User: The target is a RelE/ParE family toxin from a Polynucleobacter type II toxin-antitoxin system: MTTWTVHTLNTTVNDELEALPVDIRSKFVRVSGLLEQFGPQNVGMPHIGSLGDKFWEIRVSGQDGIARGIYIYSSGKKIIVLHVFIKKTQKTPPAALQMATRRAKQAKLI

The starting design is an antibody Fv: VH: QVQLVQSGAEVKKPGASVKVSCKASGYTFTLYQHHWVRQAPGQGLEWMGYIYAAFGIIKYNEKFKGKATMTSDTSASTAYMELSSLRSDDTAVYYCARNRIFTRILDYWGQGTTVTVSS VL: DIVMTQSPSTLSASVGDRVTITCKASQSIRFYLAWYQQKPGKAPKLLISDATVLKSGVPSRFSGSGSGTEFTLTISSLQPDDFATYFCQQHQSVPVTFGQGTKLEIK

In silico complex, binder last:
């Protein structure tokens, strides 16, 4: 029996997560727990959203700022987080999506 | 600094129970999974399961269902594992370990607790 | 369950030698492999994550390679502190599984 699991792509993405302020990191963990417990189809907005081209994002905000985690679905009910960043504007910067795309291609996820 | 400190060695008779503790410090306890790994004398590492306290999630290796019970006390930042109906082949070192966030890599380990079951 | 098989089970070597330890997975785990070092009476210590990435503080003589089903841990110039037992671990799927270990002994 396979349940949903949230993963980081690699150590680089782990470092991005660990660099977040504690309140923001806590909210990332909370959203990931919801995804693992209920599945992405039962979580929805405002916690996640599509970016197109198979990319999605986890959305968190708190006292210490706004952060996003760009992810992709993988086989076996896996959510793979490709890039985590602090957001200074309301829309996802093109550079962030380019980074996530590059990492996904290098890992042969797309 | 991240630290996991386990309770001291235990000597038990067959049929008894034992409860091993794992006190965490240097990080927010509820953000991480706490894993238990067994190592019998002269043997390799065997994954027993984990507890993810923030969500009340507990995953057991099927081999240890009914033998091990994992709990936690979040106010004390402490994970527990209780072994019931002890047998001599439960003699082992029991480690707790913390995952690296969003992985099942075990990046910090407790010092281990030796449980000896002798008749 | 994903079975992890290490070879050799025991390896004898001298200080200064280059040593190689192999880990095979029963199915593809992509790069979700970690290596641990364990000395007698001590807890395992993480050396390498994601098949190739050294943990901070691990000497550069340690390296990892491989992907899919076959992985290698290499120590380029063996030091006295490196005599220990080494375990691979897949972290792709639950249950988490370890290789049986490779004991590296002084010759």
């Amino acid at each position: 029996m396979t349940t949903w699991t949230v993963h980081t792509l690699n150590t680089t993405v782990n470092d991005e997560l660990e660099a977040l302020p504690v309140d923001i990191r806590s909210k990332f963990v909370r959203v990931s727990g919801l995804l693992e417990q209920f599945g992405p189809q039962n979580v929805g907005m405002p916690h996640i959203g599509s970016l197109g081209d198979k990319f999605w994002e986890i959305r968190v905000s708190g006292q210490d700022g706004i952060a996003r985690g760009i992810y992709i679905y993988s086989s076996g009910k896996k959510i793979i987080v490709l890039h985590v960043f602090i957001k200074k504007t309301q829309k996802t910067p093109p550079a962030a999506l380019q980074m996530a795309t590059r990492r996904a291609k290098q890992a042969k996820l797309i | 600094q991240v630290q996991l400190v386990q309770s001291g060695a235990e000597v038990k008779k067959p049929g008894a129970s034992v409860k091993v503790s794992c006190k965490a410090s240097g990080y927010t306890f509820t953000l991480y999974q706490h894993h238990w790994v067994r190592q019998a004398p002269g043997q390799g590492l065997e994954w027993m399961g984990y507890i993810y306290a923030a969500f009340g999630i507990i995953k057991y290796n099927e081999k240890f269902k009914g033998k091990a019970t994992m709990t936690s006390d979040t106010s004390a930042s402490t994970a527990y594992m209780e072994l019931s109906s002890l047998r001599s082949d439960d003699t082992a070192v029991y480690y707790c370990a913390r995952n690296r966030i969003f992985t099942r890599i075990l990046d910090y380990w407790g010092q281990g607790t030796t449980v000896t079951v002798s008749s | 369950d994903i079975v992890m098989t290490q070879s050799p089970s025991t390896l004898s070597a001298s200080v200064g030698d280059r040593v190689t330890i192999t880990c095979k997975a029963s199915q593809s785990i992509r790069f979700y492999l970690a290596w641990y070092q364990q000395k007698p009476g001590k807890a395992p210590k993480l050396l390498i994550s994601d098949a190739t990435v050294l943990k901070s503080g691990v000497p550069s003589r340690f390296s990892g390679s491989g992907s899919g089903t076959e992985f290698t841990l290499t120590i380029s110039s063996l030091q006295p502190d490196d005599f220990a037992t080494y375990f691979c671990q897949q972290h792709q799927s639950v249950p988490v599984t370890f290789g049986q270990g490779t004991k590296l002994e002084i010759k």

How does it sit?

Model: Structures and mutation effects here are all computed, not measured. Binder residues are marked HC (heavy chain) or LC (light chain) and numbered sequentially along each chain; unmarked residues are the target's.

HC Ile101 and Phe102, in CDR-H3, lie against a hydrophobic patch around Leu17 and Val29. HC Leu31, Tyr52 and Phe55 follow the helix from Ser26 to Gly33, while the LC meets Leu9, Thr11 and Lys78.

User: Evaluate the effect on affinity of HC Leu31 to Val with HC Thr103 to Val.

Model: Predicted affinity decreases. In the parent, the best design so far, HC Leu31 rests on Ser26 and Val29, and HC Thr103 grazes Thr8 and Asn14. The mutant cannot be placed reliably, and this design alone cannot apportion the blame.

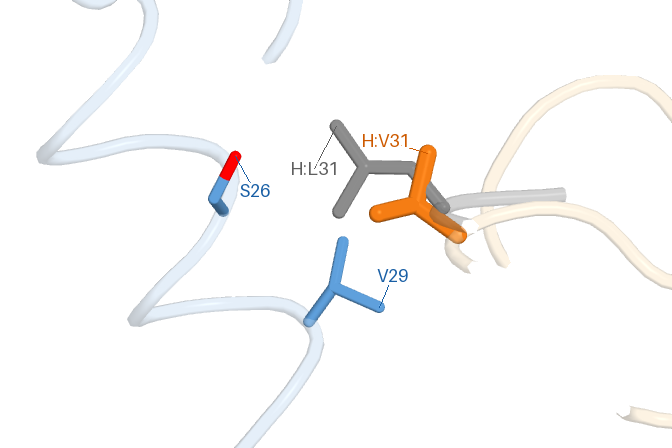
HC Leu31 to Val near Ser26 and Val29, with the old side chain gray, the new one orange and target residues blue. The close-ups each come from a single predicted structure, whose polar contacts are dashed; only those that persist from model to model count as bonds in the text.

User: Does HC Tyr52 to Leu cost any binding?

Model: No, it gains predicted binding and becomes the parent. Leucine keeps the Val29 contact. HC Tyr50 gains a hydrogen bond to Glu36, LC Gln92 gains a backbone one to His7, and HC Ile57 takes over Gly33 from HC Phe55, though some CDR-H3 packing goes. The smaller side chain may let the interface resettle.

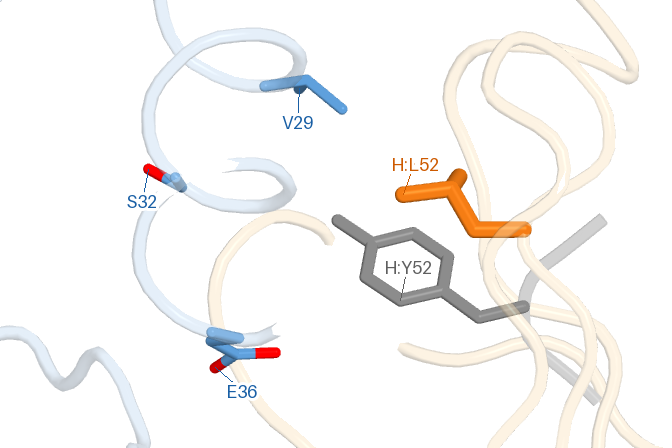
HC Tyr52 to Leu near Val29, Ser32 and Glu36.

User: Weaker or stronger: HC Leu31 to Val alone?

Model: Much weaker, by prediction, with no dependable placement. The shorter, beta-branched valine may fail to reach Ser26 and Val29 as leucine does.

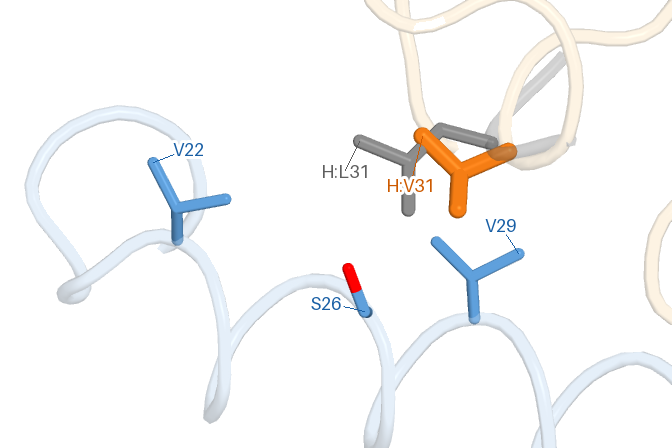
HC Leu31 to Val near Val22, Ser26 and Val29.

User: True or false: with LC Gln92 to Tyr, the design no longer binds as well as the parent.

Model: False; it is predicted to bind better, and the mutation stays. Tyrosine keeps the His7 backbone bond and Lys78 packing, and adds a backbone hydrogen bond to Lys78. LC Ser93 also bonds to Lys78, and LC Arg30 reaches Leu109. The ring may steady this loop against the lysine.

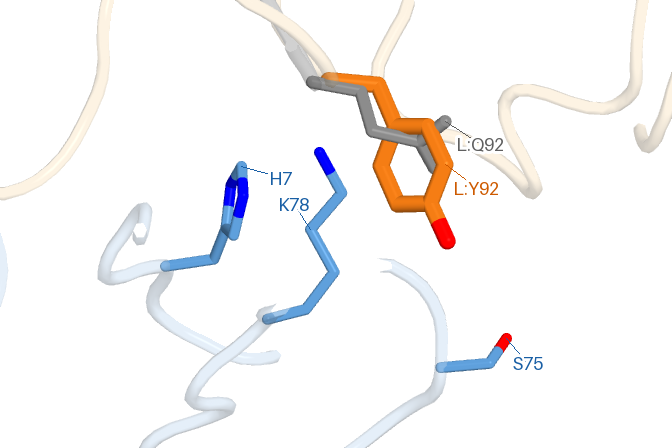
LC Gln92 to Tyr near His7, Ser75 and Lys78.

User: Would HC Ile101 to Phe tighten or loosen the grip?

Model: Loosen it, in the model. Both residues touch Arg25 and Val29, but phenylalanine loses Glu18. A rigid ring may fit less well between these helices.

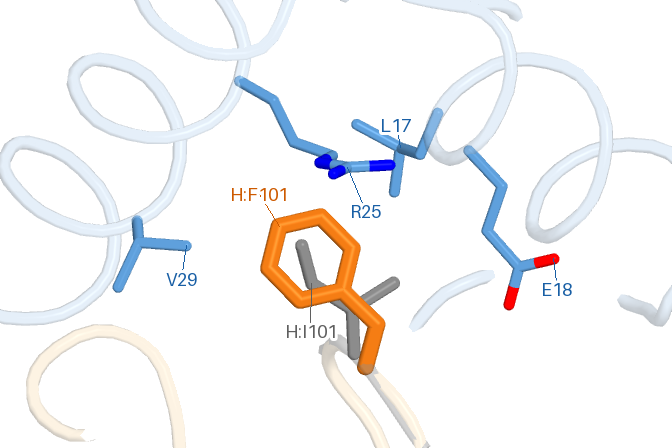
HC Ile101 to Phe near Leu17, Glu18, Arg25 and Val29.

User: I need a binder at least as good as the parent. Does LC Tyr32 to Gln clear that bar?

Model: No, predicted binding falls short. Tyrosine lies against His7, which glutamine only brushes, and LC Tyr92 and Ser93 lose their hydrogen bonds to Lys78. The ring probably supports the neighboring loop too.

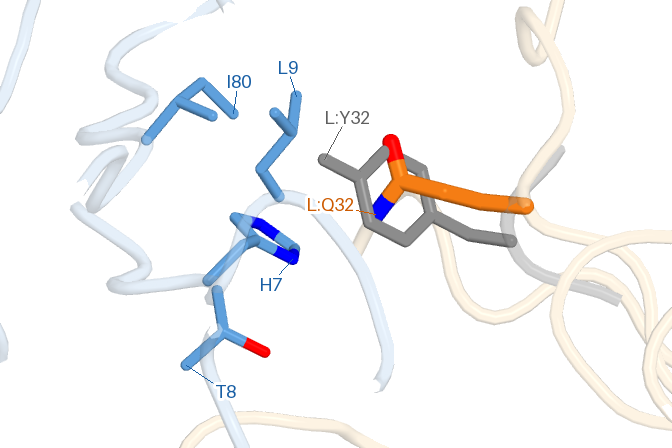
LC Tyr32 to Gln near His7, Thr8, Leu9 and Ile80.

User: Evaluate the effect of LC His91 to Leu.

Model: Computed affinity decreases. Either residue only skims His7, so the contacts don't explain the loss.

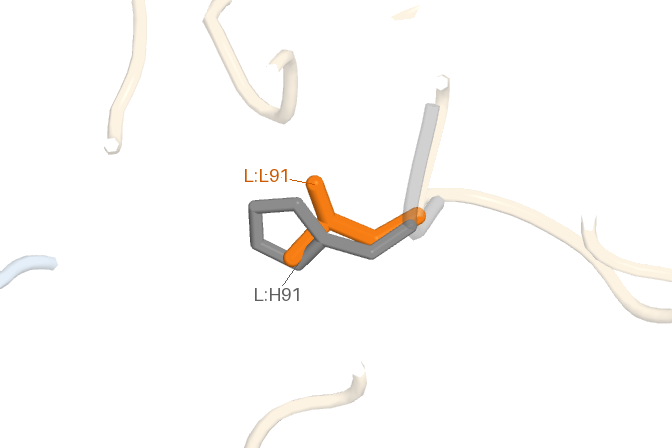
LC His91 to Leu, with no target residue close enough to draw.

User: Does LC Ser93 to Asp cost us anything?

Model: No, modelled binding improves, giving a new parent. The hydrogen bond to Lys78 becomes a salt bridge, and pairing that positive charge with a carboxylate likely explains the gain.

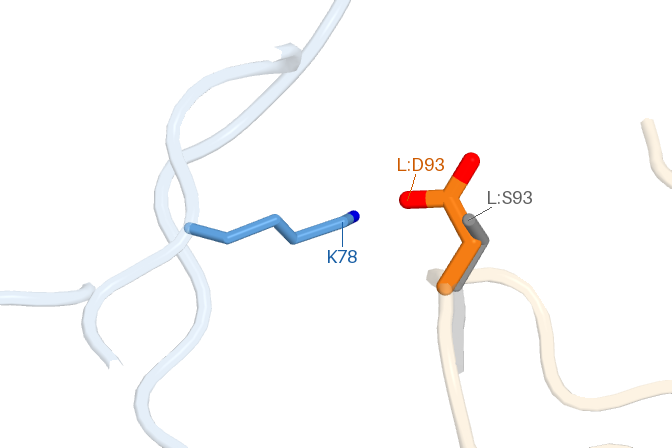
LC Ser93 to Asp beside Lys78.

User: Weaker or stronger: HC Ile57 to Lys?

Model: Weaker, as predicted by the model. Lysine trades packing on Gly33 for a salt bridge to Glu36, while HC Phe102 picks up Val6 and Val81. Glycine leaves a shallow hollow on a helix, and covering it may matter more than pairing charges.

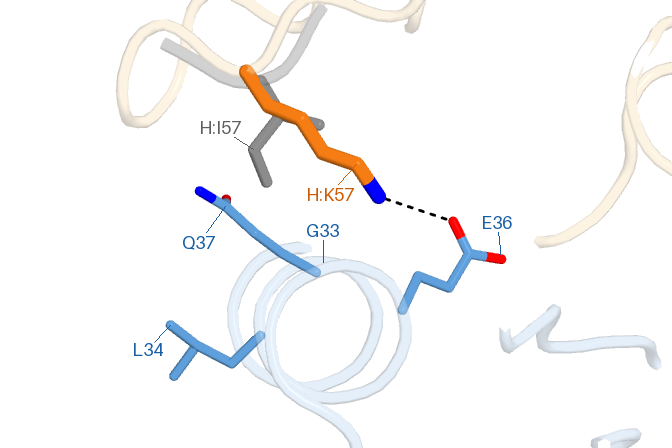
HC Ile57 to Lys near Gly33, Leu34, Glu36 and Gln37.

User: True or false: combining HC Ile57 to Lys with HC Arg100 to Asn binds less well than the parent.

Model: True, predicted binding is far poorer. Lysine again swaps Gly33 for Glu36, and LC Tyr32 loses His7. HC Arg100 hardly meets Asn14, and asparagine only grazes Asn14 and Glu18. Since lysine alone costs less, replacing arginine seems to add harm, perhaps by altering the loop's shape.

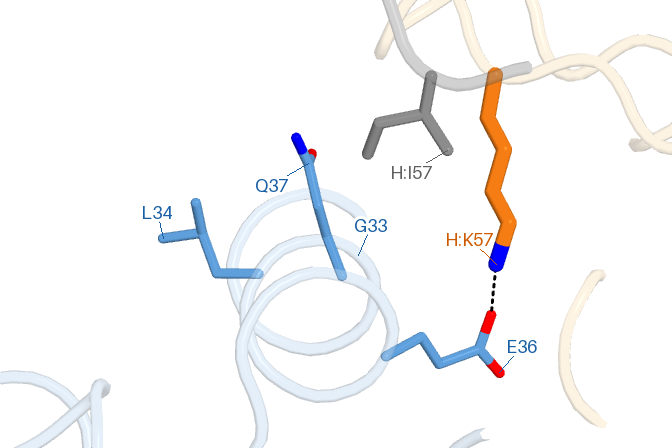
HC Ile57 to Lys with Gly33, Leu34, Glu36 and Gln37.

User: Would HC Phe102 to Leu with HC Thr103 to Ser tighten or loosen the grip?

Model: Tighten it, the prediction says, so both carry forward. Leucine keeps Thr8, Leu17, Phe28 and Ser32, and exchanges Val29 for Val6. Serine gives up threonine's faint contacts, and HC Ile101 gains Leu17. A slimmer loop tip may seat better, but neither mutation can be credited separately.

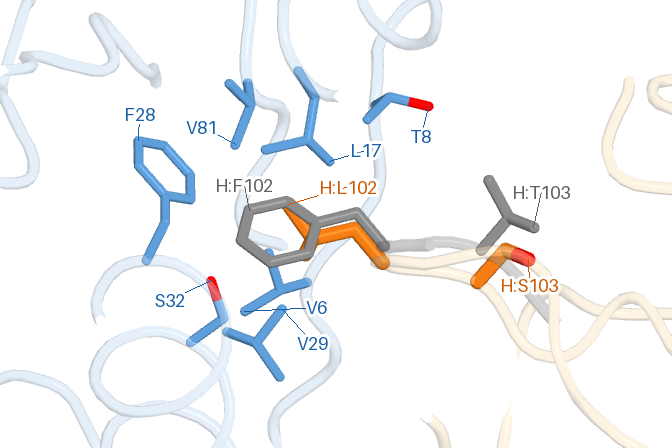
HC Phe102 to Leu and HC Thr103 to Ser near Val6, Thr8, Leu17, Phe28, Val29 and Ser32.

User: Does HC Arg104 to Asp at least match the parent?

Model: No, expected binding falls far short. Arginine lies on Thr5 and forms a salt bridge with Glu36; aspartate does neither and may repel the glutamate. HC Leu102 loses Val6 and Thr8, and LC Tyr32 loses His7. New contacts at Asn14 and Glu18 apparently cannot compensate.

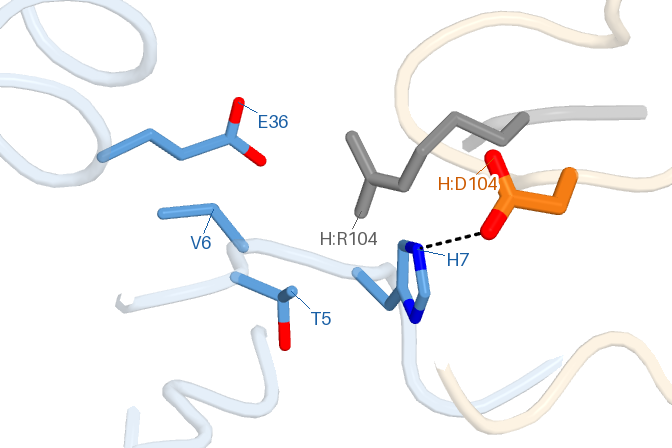
HC Arg104 to Asp near Thr5, Val6, His7 and Glu36.

User: Evaluate the effect of HC Phe55 to Leu.

Model: Predicted affinity increases, and this becomes the parent. Leucine keeps Arg30 and shifts from Val29 to Gly33 and Leu34. Hydrogen bonds form from the HC Ala54 backbone to Arg30 and from HC Lys59 to Gln37, suggesting that CDR-H2 fits the helix more closely.

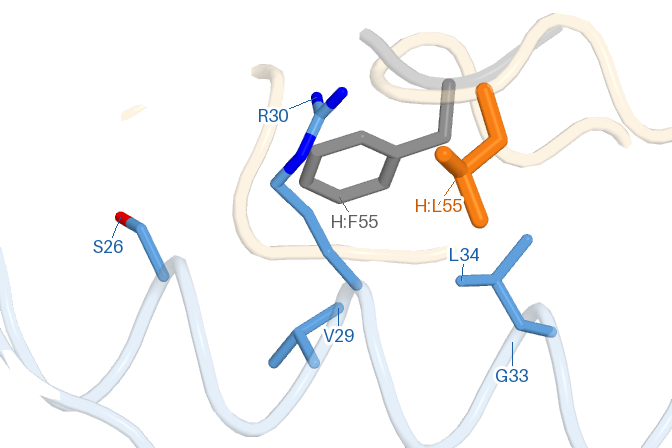
HC Phe55 to Leu near Val29, Arg30, Gly33 and Leu34.

User: Does HC Ile101 to Phe cost anything in this parent?

Model: Yes, modelled binding drops. The ring retains Leu17, Arg25 and Val29, but HC Leu102 loses Val6 and Ser32, and HC Arg104 loses Thr5. Its bulk may displace its neighbors.

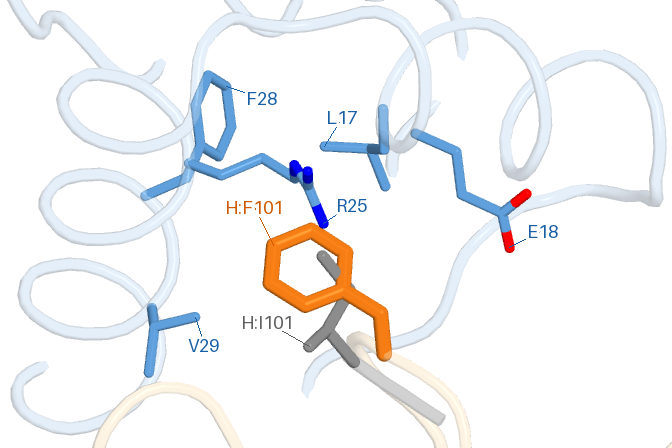
HC Ile101 to Phe near Leu17, Arg25 and Val29.

User: Weaker or stronger: LC Phe31 to Tyr?

Model: Neither; predicted binding is about the same, so the parent stays. Both rings cover Leu9. Tyrosine adds a hydrogen bond to its backbone, which may merely replace one to water.

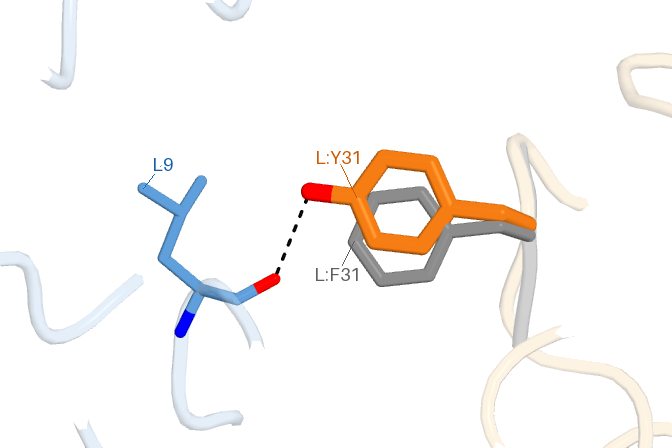
LC Phe31 to Tyr beside Leu9.

User: True or false: with HC Arg104 to Trp, the design no longer binds as well as the parent.

Model: True, by prediction. Tryptophan keeps Thr5 and adds His7, but the Glu36 salt bridge goes, as does the HC Lys59 bond to Gln37. New CDR-H3 backbone bonds to Thr8 and Asn14 don't rescue it. Taken with aspartate, this suggests that the positive charge matters.

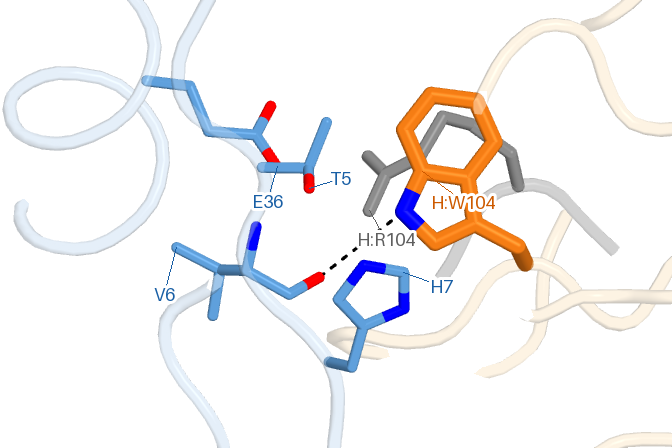
HC Arg104 to Trp near Thr5, His7 and Glu36.

User: Would HC Ile57 to Lys tighten or loosen this parent's grip?

Model: Loosen it, the model predicts. The Glu36 salt bridge replaces packing on Gly33 and Gln37. HC Leu55 also loses Leu34 and HC Lys59 loses Gln37, which seems to outweigh gains at Asn14 and Glu18.

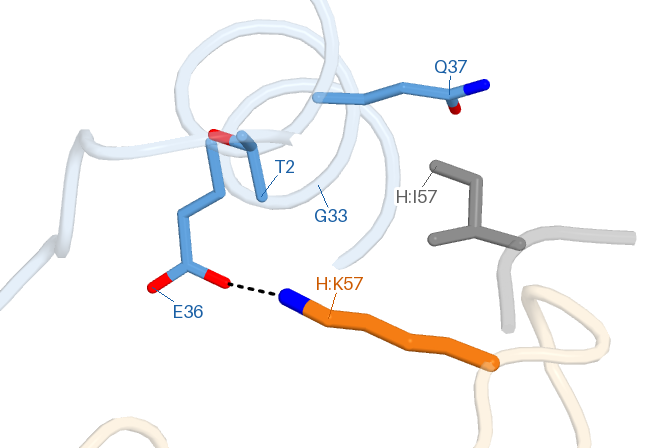
HC Ile57 to Lys near Gly33, Glu36 and Gln37.

User: Which design is best overall?

Model: The one combining HC Tyr52 to Leu, HC Phe55 to Leu, HC Phe102 to Leu, HC Thr103 to Ser, LC Gln92 to Tyr and LC Ser93 to Asp: VH: QVQLVQSGAEVKKPGASVKVSCKASGYTFTLYQHHWVRQAPGQGLEWMGYILAALGIIKYNEKFKGKATMTSDTSASTAYMELSSLRSDDTAVYYCARNRILSRILDYWGQGTTVTVSS VL: DIVMTQSPSTLSASVGDRVTITCKASQSIRFYLAWYQQKPGKAPKLLISDATVLKSGVPSRFSGSGSGTEFTLTISSLQPDDFATYFCQQHYDVPVTFGQGTKLEIK

Its predicted binding is far better than the starting design's, and its interface is modelled with confidence.

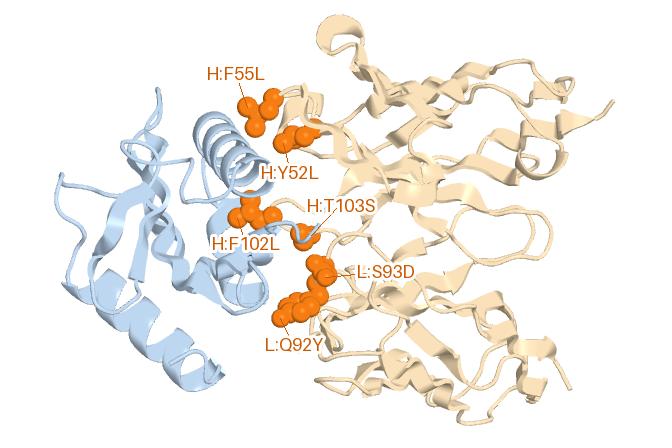
The final complex, target pale blue and binder pale orange, with side chains that differ from the start as orange spheres.

User: What does this target want from a binder?

Model: The predictions favor medium-sized aliphatic side chains against its helices: HC Leu31 by Ser26, leucine at HC 52, HC Leu55 and Ile57 over Gly33, and HC Ile101 and Leu102 around Leu17, the latter tested only alongside HC Ser103. They favor aromatic rings on the LC, with LC Phe31 or Tyr31 on Leu9, LC Tyr32 on His7 and LC Tyr92 on Lys78. They also favor pairing HC Arg104 with Glu36 and LC Asp93 with Lys78.

They disfavor valine at HC 31, phenylalanine at HC 101, glutamine at LC 32, aspartate or tryptophan at HC 104, and lysine at HC 57 despite its salt bridge. LC His91, and probably HC Arg100, are worth keeping even though they touch the target little.